# Fitting a nanobody to a charged and aromatic patch on an isomerase

A protein surface that mixes charges, aromatic rings and exposed backbone poses an awkward chemical problem. Its polar groups are already well served by water, so a binder must replace the hydrogen bonds it displaces while fitting closely against the rings. The site in this run, on isopentenyl-diphosphate Delta-isomerase from a Magnetococcales bacterium, was such a surface.

The target sequence: MEYTHVLLVDQNDQPIGEEEKLAAHQKGLLHRAFSIVVYRQGHQGVEVLLQKRASEKYHCAGQWSNTCCSHPQANQPMESCLTSRLKFEMGITGQQFHFAEKFIYKQPCKGGLTEHEVDHVYLAPFQPSAINPNPNEVEDYTWQPLTKLLDDIPQNPQNYTPWLLDVMKITFNHLQKNNQLKTA

The starting nanobody: QVQLVETGGGLVQTGGSLRLSCKASGRTFSELHYGWFRQAPGKERDFVAKILTNSATITYADSVKGRFTISRDNASNMVYLLMNNLKPEDTAVYYCAAFENPIGAENRPEDYDYWGQGTQVTVSS

Here is the predicted structure of the unmutated complex.
């Protein structure tokens, strides 16, 4: 699914306009984004579905990320954006999304670009679906125990996207607050 | 616990073909990544090919590109290595291997968690 503009927001996550995607990143403009974390109960506790970003991607190529990230469109409900992008990147359908938390994320990038986002984190307990990654977007996927990720990301940050630790912490806190964490 | 059993090795003439098979059991086949390694006498185990959970994501060692084909069949829990245009330097014990965690993994033997016992391939002049 292709898009050309991002939704600009202020520090309170209120819409203030739109901007062409590249220009927003060249100017470091604050814009809305979303992150999806698909999770399941595994033998060693909660596991999350990670994607490895394809080598052709301009941003964070080859690094492991949460299940899916993208930008909402001004003319679409958030649930439609979540559903469409998860299908586009991972071929996953039939999931229900639960808002967990949002956070402001700012990271310098290659080529003088800057990611500056209010990232809305959504969790989806995995309902059985085929997983068919789009090779233009995703190189590989893996289910990993959430607690192992929380330990590994700080020790091996080069393997992961810069935002993943924050997203995993939000995931952990949300599941803990709702009494959904189990140890094997 | 994953068990891997190779079959299909043997003696073949230069220019010939063989297909190696690897039967996997013990865990969900579709959640593992698989590869083939080979070890010639007196040498280290060398990477040959790797196939990820997405059957379209495949890596070959330079020495076998265009000659060898790795594939997987989730319905039968099988991994295959089709070897065409075999050369005497392909003579080795071939091992099927698998790993669970792809994060930080490369094409090294220490990155693989489970190993078969190997099958001998001998290519005669």

Numbering runs sequentially along each chain, without an antibody scheme. All structures and binding outcomes here were computed, and none was measured.

The site centred on the target's strand from E139 to Q144. The binder's CDR2 met the E139 end, CDR3 reached the other end and the nearby target residues W64, N159 and Y160, and CDR1 faced target R40. A script chose the mutations, making each on the best design so far.

## 1. P102F

The binder's P102, in CDR3, rested against target W64 and T142. With phenylalanine there, the complex was predicted to form far less readily. No reliable pose emerged, so the new contacts were unknown. The larger ring may not have fitted, or the loop may have needed proline's rigidity.

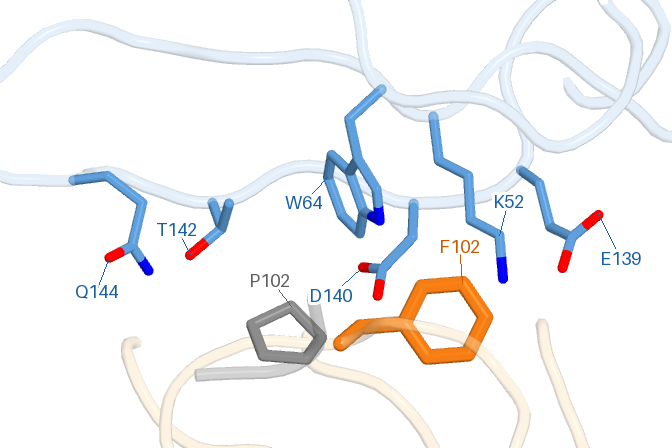
P102F overlaid on the earlier design's pose near target W64 and T142, with the old side chain gray, the new one orange and target residues blue. In every panel, a dashed line is a polar contact in that particular model; the text counts only contacts that most of the models share.

## 2. E31F

In CDR1, the binder's E31 formed a salt bridge with target R40. Its phenylalanine variant was predicted to bind far more weakly than the starting design and could not be placed with confidence. Removing the negative charge opposite the arginine was a likely cause.

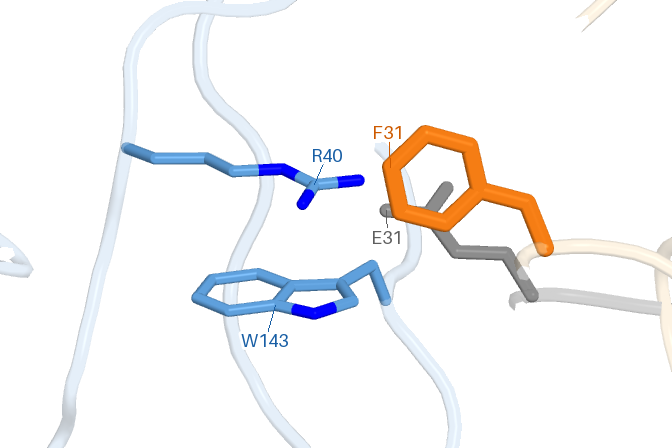
E31F with target R40 and W143.

## 3. L52I

The binder's L52, in CDR2, lay against target D140. After a swap to isoleucine, predicted binding remained comparable. I52 kept that contact, and binder N54 and S55 gained hydrogen bonds to the target backbone at Y141 and E139, while the salt bridge to R40 disappeared. These changes may have cancelled out, and leucine stayed.

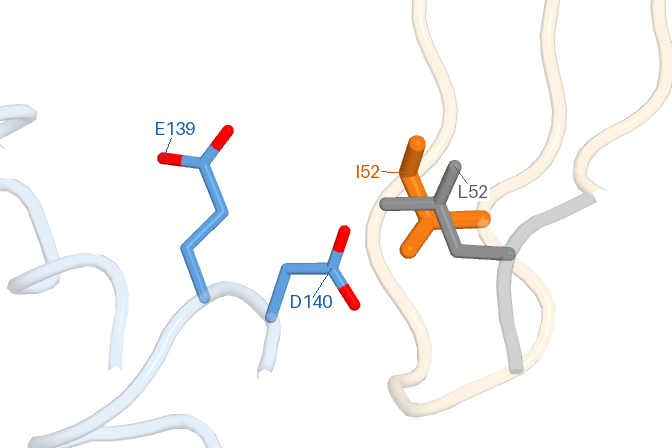
L52I with target E139 and D140.

## 4. E100R

This mutation reversed the charge of the binder's E100, a CDR3 residue that only grazed target T142 and Q144. The prediction for binding was flat. Arginine made equally little contact, suggesting that the side chain lay too far out for its charge to matter. It was not kept.

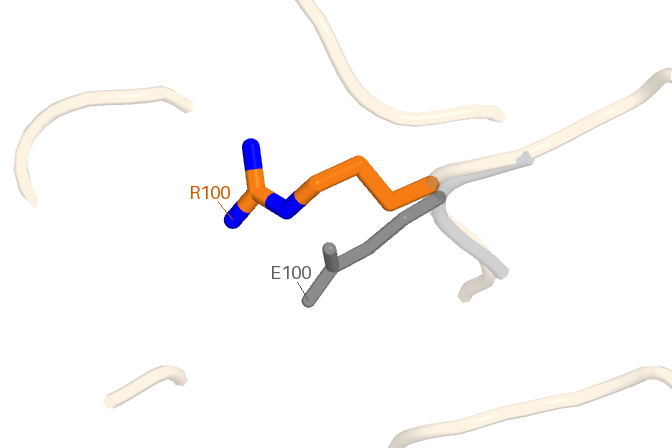
E100R, with no target residue close enough to be drawn.

## 5. P102A

Alanine replaced the binder proline that sat on target W64 and T142. Against the starting design, modelled binding came out worse. A102 reached only W64, and binder N101 lost its hydrogen bond to target Q144. In CDR1, S30 gained a backbone hydrogen bond to target Y141 and E31 met target W143, but R27 came close to the like-charged R40. Less contact and a looser CDR3 probably both contributed.

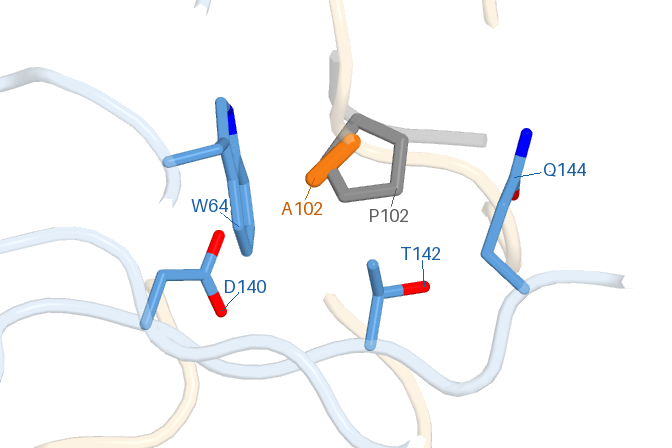
P102A with target W64, D140, T142 and Q144.

## 6. E31Y

Tyrosine took the place of the binder's E31, the partner of target R40. With this mutation, the binder was expected to underperform the starting design. Y31 found no lasting contact with the target. As with phenylalanine, an aromatic ring seemed a poor substitute for a carboxylate, even with a hydroxyl attached.

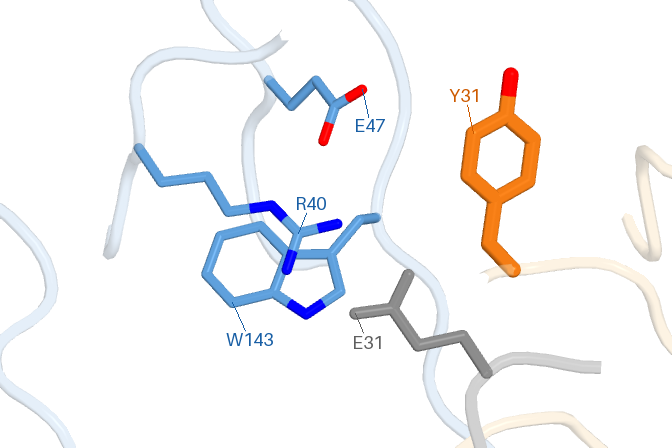
E31Y with target R40, E47 and W143.

## 7. L52G

Glycine removed the binder side chain that lay against target D140. The complex was predicted to form more readily, and this variant became the best design so far.

G52 made no consistent contact itself, but binder H33 now settled against D140. Leucine and isoleucine both put a greasy group beside a carboxylate, which is costly to strip of water. Clearing that bulk may have let the more polar histidine approach instead.

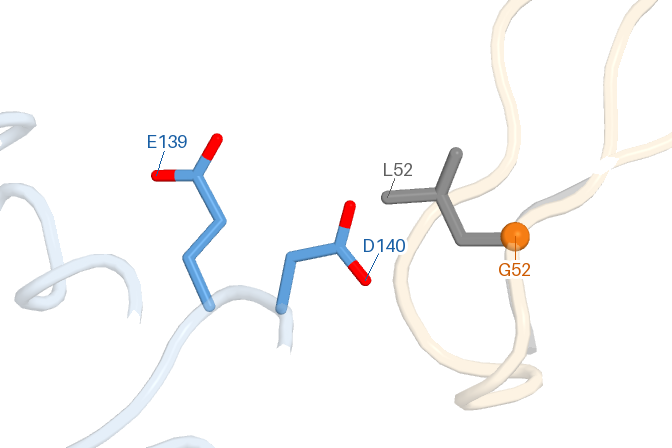
L52G with target E139 and D140.

## 8. G104S

On the L52G design, serine replaced G104 in CDR3, which just brushed target N159. The variant was predicted to bind about as strongly as its parent. S104 also hardly reached N159. Backbone hydrogen bonds appeared from binder S30, T53 and E100 to target Y141, D140 and Q144 respectively, while N101 lost its bond to Q144. The rearrangement brought no evident benefit, so glycine remained.

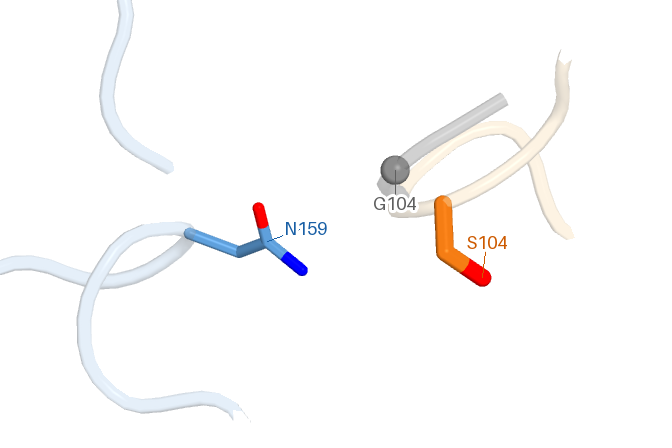
G104S with target N159.

## 9. S30G

The binder's S30, in CDR1, made only glancing contact with target Y141. Computed binding was essentially unchanged with glycine there. G30 was just as marginal, so the serine side chain had probably contributed little. The mutation was set aside.

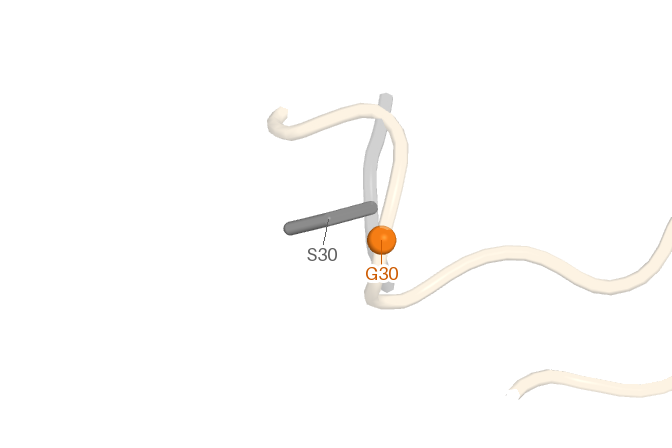
S30G, with no target residue near enough to be shown.

## 10. G104Q

Glutamine put a longer polar side chain at binder position 104, on the fringe of target N159. The call for predicted binding was again flat. Q104 hydrogen-bonded to target D152, and the backbone bonds from binder T53 and E100 reappeared as N101's bond was lost. An exposed hydrogen bond often just replaces one to water, which may explain why this variant did not displace its parent.

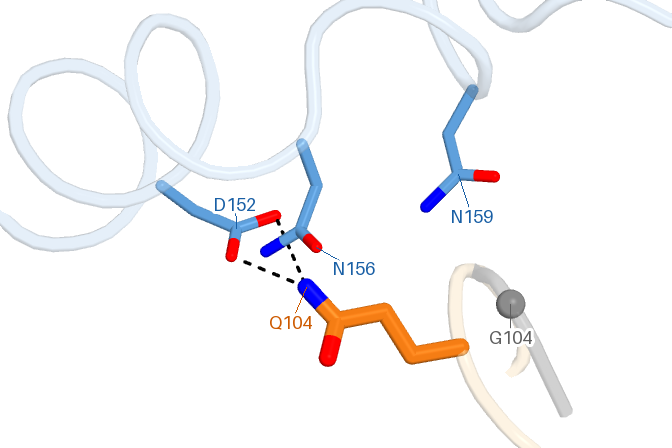
G104Q with target D152, N156 and N159.

## 11. P102A

Alanine was tried again in place of the binder proline touching target W64 and T142, now alongside L52G. Relative to that design, modelled binding was far worse. A102 once more kept W64 and lost T142. With no other contact changes, this pointed more directly to the proline's fit or rigidity, although the contacts did not explain why the penalty was larger this time.

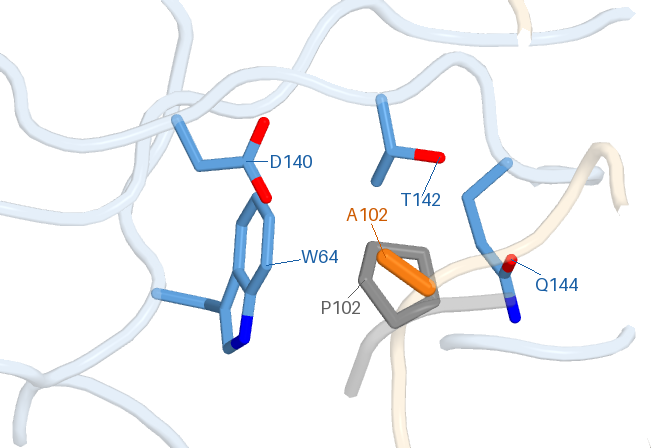
P102A in the L52G design, with target W64, D140, T142 and Q144.

## 12. P102L

Leucine offered a larger, flexible hydrocarbon at the same binder position, facing target W64 and T142. This variant was expected to fall far behind the best design so far. It had no dependable pose. Smaller and larger replacements had now fared poorly, suggesting that hydrophobicity alone could not stand in for proline's compact ring and restrained backbone.

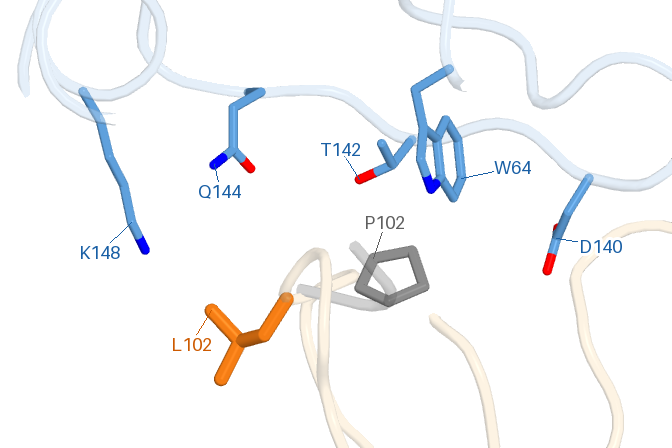
P102L with target W64, T142, Q144 and K148.

## 13. I103L

The binder's I103, in CDR3, nestled among target W64, T142, Q144, N159 and Y160. With its isomer leucine, the complex was predicted to form less readily. L103 retained W64, Q144 and Y160 but lost T142 and N159, and binder N101 no longer hydrogen-bonded to Q144. Isoleucine branches closer to the backbone, and that shape apparently suited this spot better.

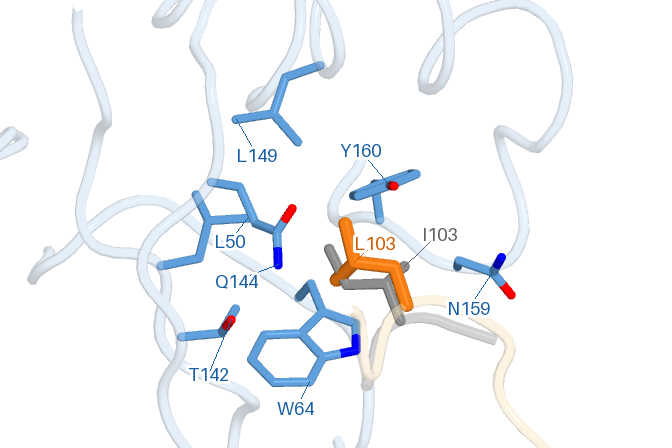
I103L with target W64, T142, Q144, N159 and Y160.

## 14. N101D

In CDR3, the binder's N101 both leaned on and hydrogen-bonded to target Q144. The aspartate variant was predicted to bind about as well as the best design so far. D101 kept the hydrogen bond and added a salt bridge to target K148, but the close packing on Q144 was gone. The cost of partly dehydrating the charges may have offset their attraction. Asparagine stayed.

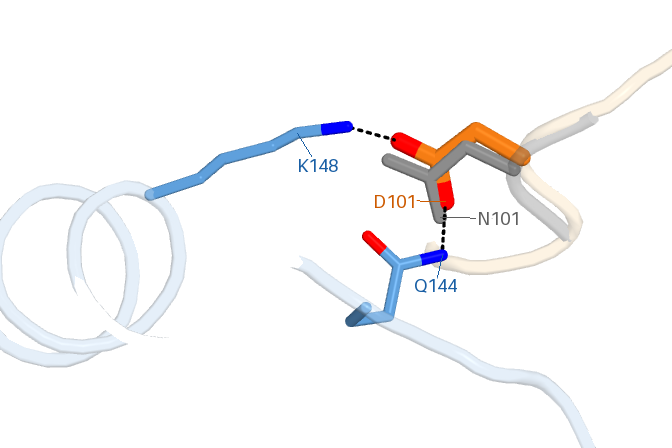
N101D with target Q144 and K148.

## 15. G104N

Asparagine was next to replace binder G104, at the edge of target N159. Predicted binding remained comparable. N104 hydrogen-bonded to N159, while binder T53 and E100 gained their backbone bonds and N101 lost its bond, as with glutamine. This position seemed to tolerate polar side chains without rewarding them, and glycine was retained.

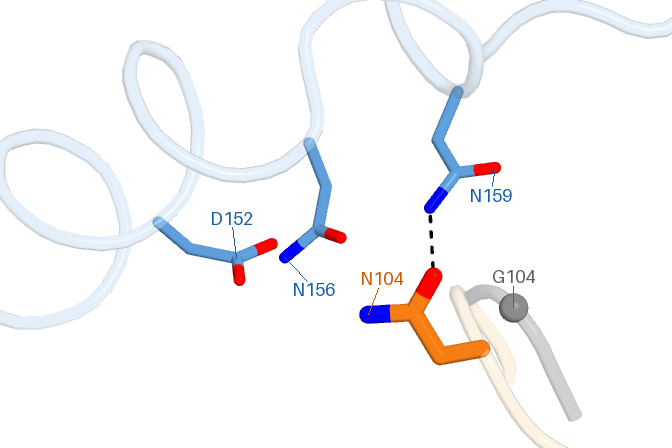
G104N with target D152, N156 and N159.

## 16. T53A

Alanine trimmed the binder's T53, a CDR2 residue resting on target Y141. Predicted binding went up, making L52G/T53A the best design so far.

A53 still touched Y141 and added a backbone hydrogen bond to target D140. Binder N54 now lay against D140, bonded to it through its own backbone, and also hydrogen-bonded to the backbone of target E139. Binder H33 lost its contact with D140, and N101 its bond to Q144. The smaller side chain probably let CDR2 sit more snugly along the strand.

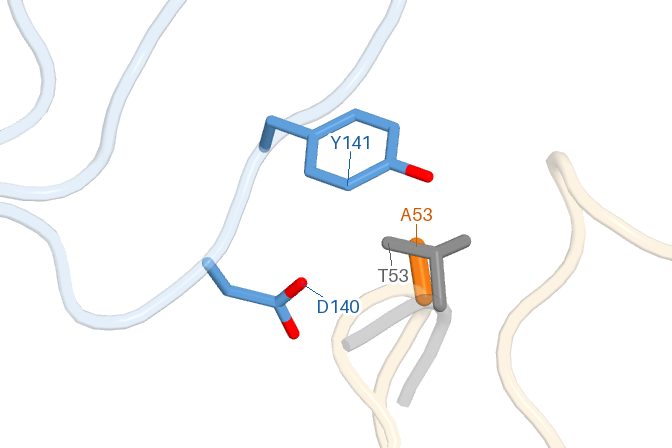
T53A with target D140 and Y141.

## 17. E31D

In the L52G/T53A design, the binder's E31 paired with target R40 and also touched W143. Aspartate shortened it by one carbon. Modelled binding came out better, and the mutation was carried forward.

D31 kept the salt bridge and gave up the W143 contact. The contacts alone did not explain the gain, though a shorter side chain has less freedom to lose when it pairs with an arginine. Unlike the aromatic replacements, it preserved the charge.

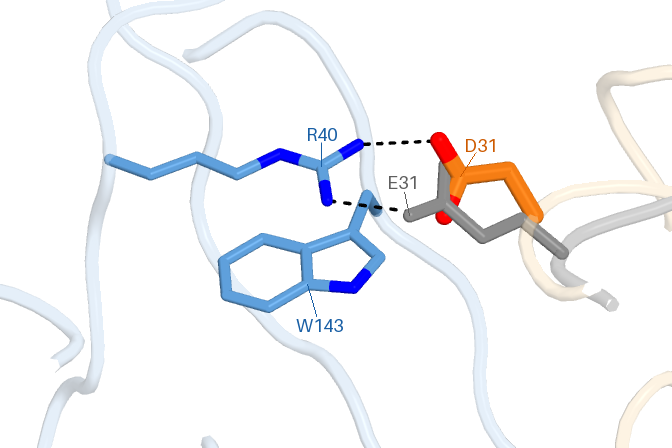
E31D with target R40 and W143.

## 18. A53W

Tryptophan replaced the binder's A53, which touched target Y141 and made a backbone hydrogen bond to D140. Carrying it, the binder was expected to fall far short of the best design so far, and alanine stayed.

W53 spread over target P133, D140 and Y141 and hydrogen-bonded to the E139 backbone. Binder H33, N101 and I103 also picked up contacts. However, the backbone bond from position 53 to D140 vanished, H33 lost its bond to the Y141 backbone, and N54 let go of P133 and E139. The bulky ring likely displaced its neighbours from the strand, at a cost the new contacts could not repay.

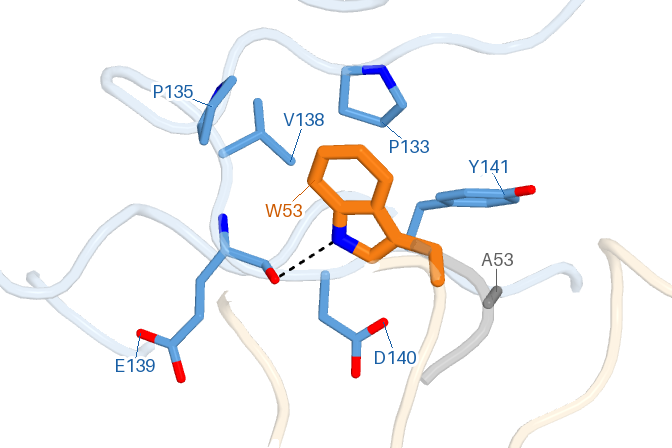
A53W with target P133, E139, D140 and Y141.

## What this target wants from a binder

The best design overall was E31D/L52G/T53A, which had a confidently modelled interface and was predicted to bind far better than the starting nanobody.

Its sequence: QVQLVETGGGLVQTGGSLRLSCKASGRTFSDLHYGWFRQAPGKERDFVAKIGANSATITYADSVKGRFTISRDNASNMVYLLMNNLKPEDTAVYYCAAFENPIGAENRPEDYDYWGQGTQVTVSS

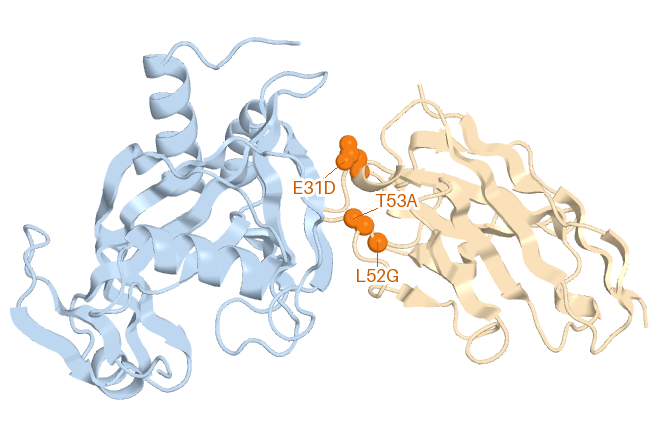
The whole final complex, with the target pale blue, the binder pale orange and the side chains that differ from the start as orange spheres.

The predictions favored proline at binder position 102, against target W64 and T142, and isoleucine at 103, against W64, N159 and Y160. Shape seemed to matter here, since even an isomer of isoleucine was predicted to weaken binding. Opposite target R40, they favored an acid at binder position 31, with aspartate ahead of glutamate.

In CDR2 they favored small residues, glycine at 52 and alanine at 53. These apparently left room for binder H33, A53, N54 and T57 to hydrogen-bond along the target strand from E139 to Y141, often to its backbone.

The changes tried at binder positions 30, 100, 101 and 104 made little predicted difference, even when they added a hydrogen bond or salt bridge. On this evidence, the things to avoid were replacing P102, reshaping I103, trading the acid at 31 for an aromatic ring, and crowding the strand with a bulky side chain at 53.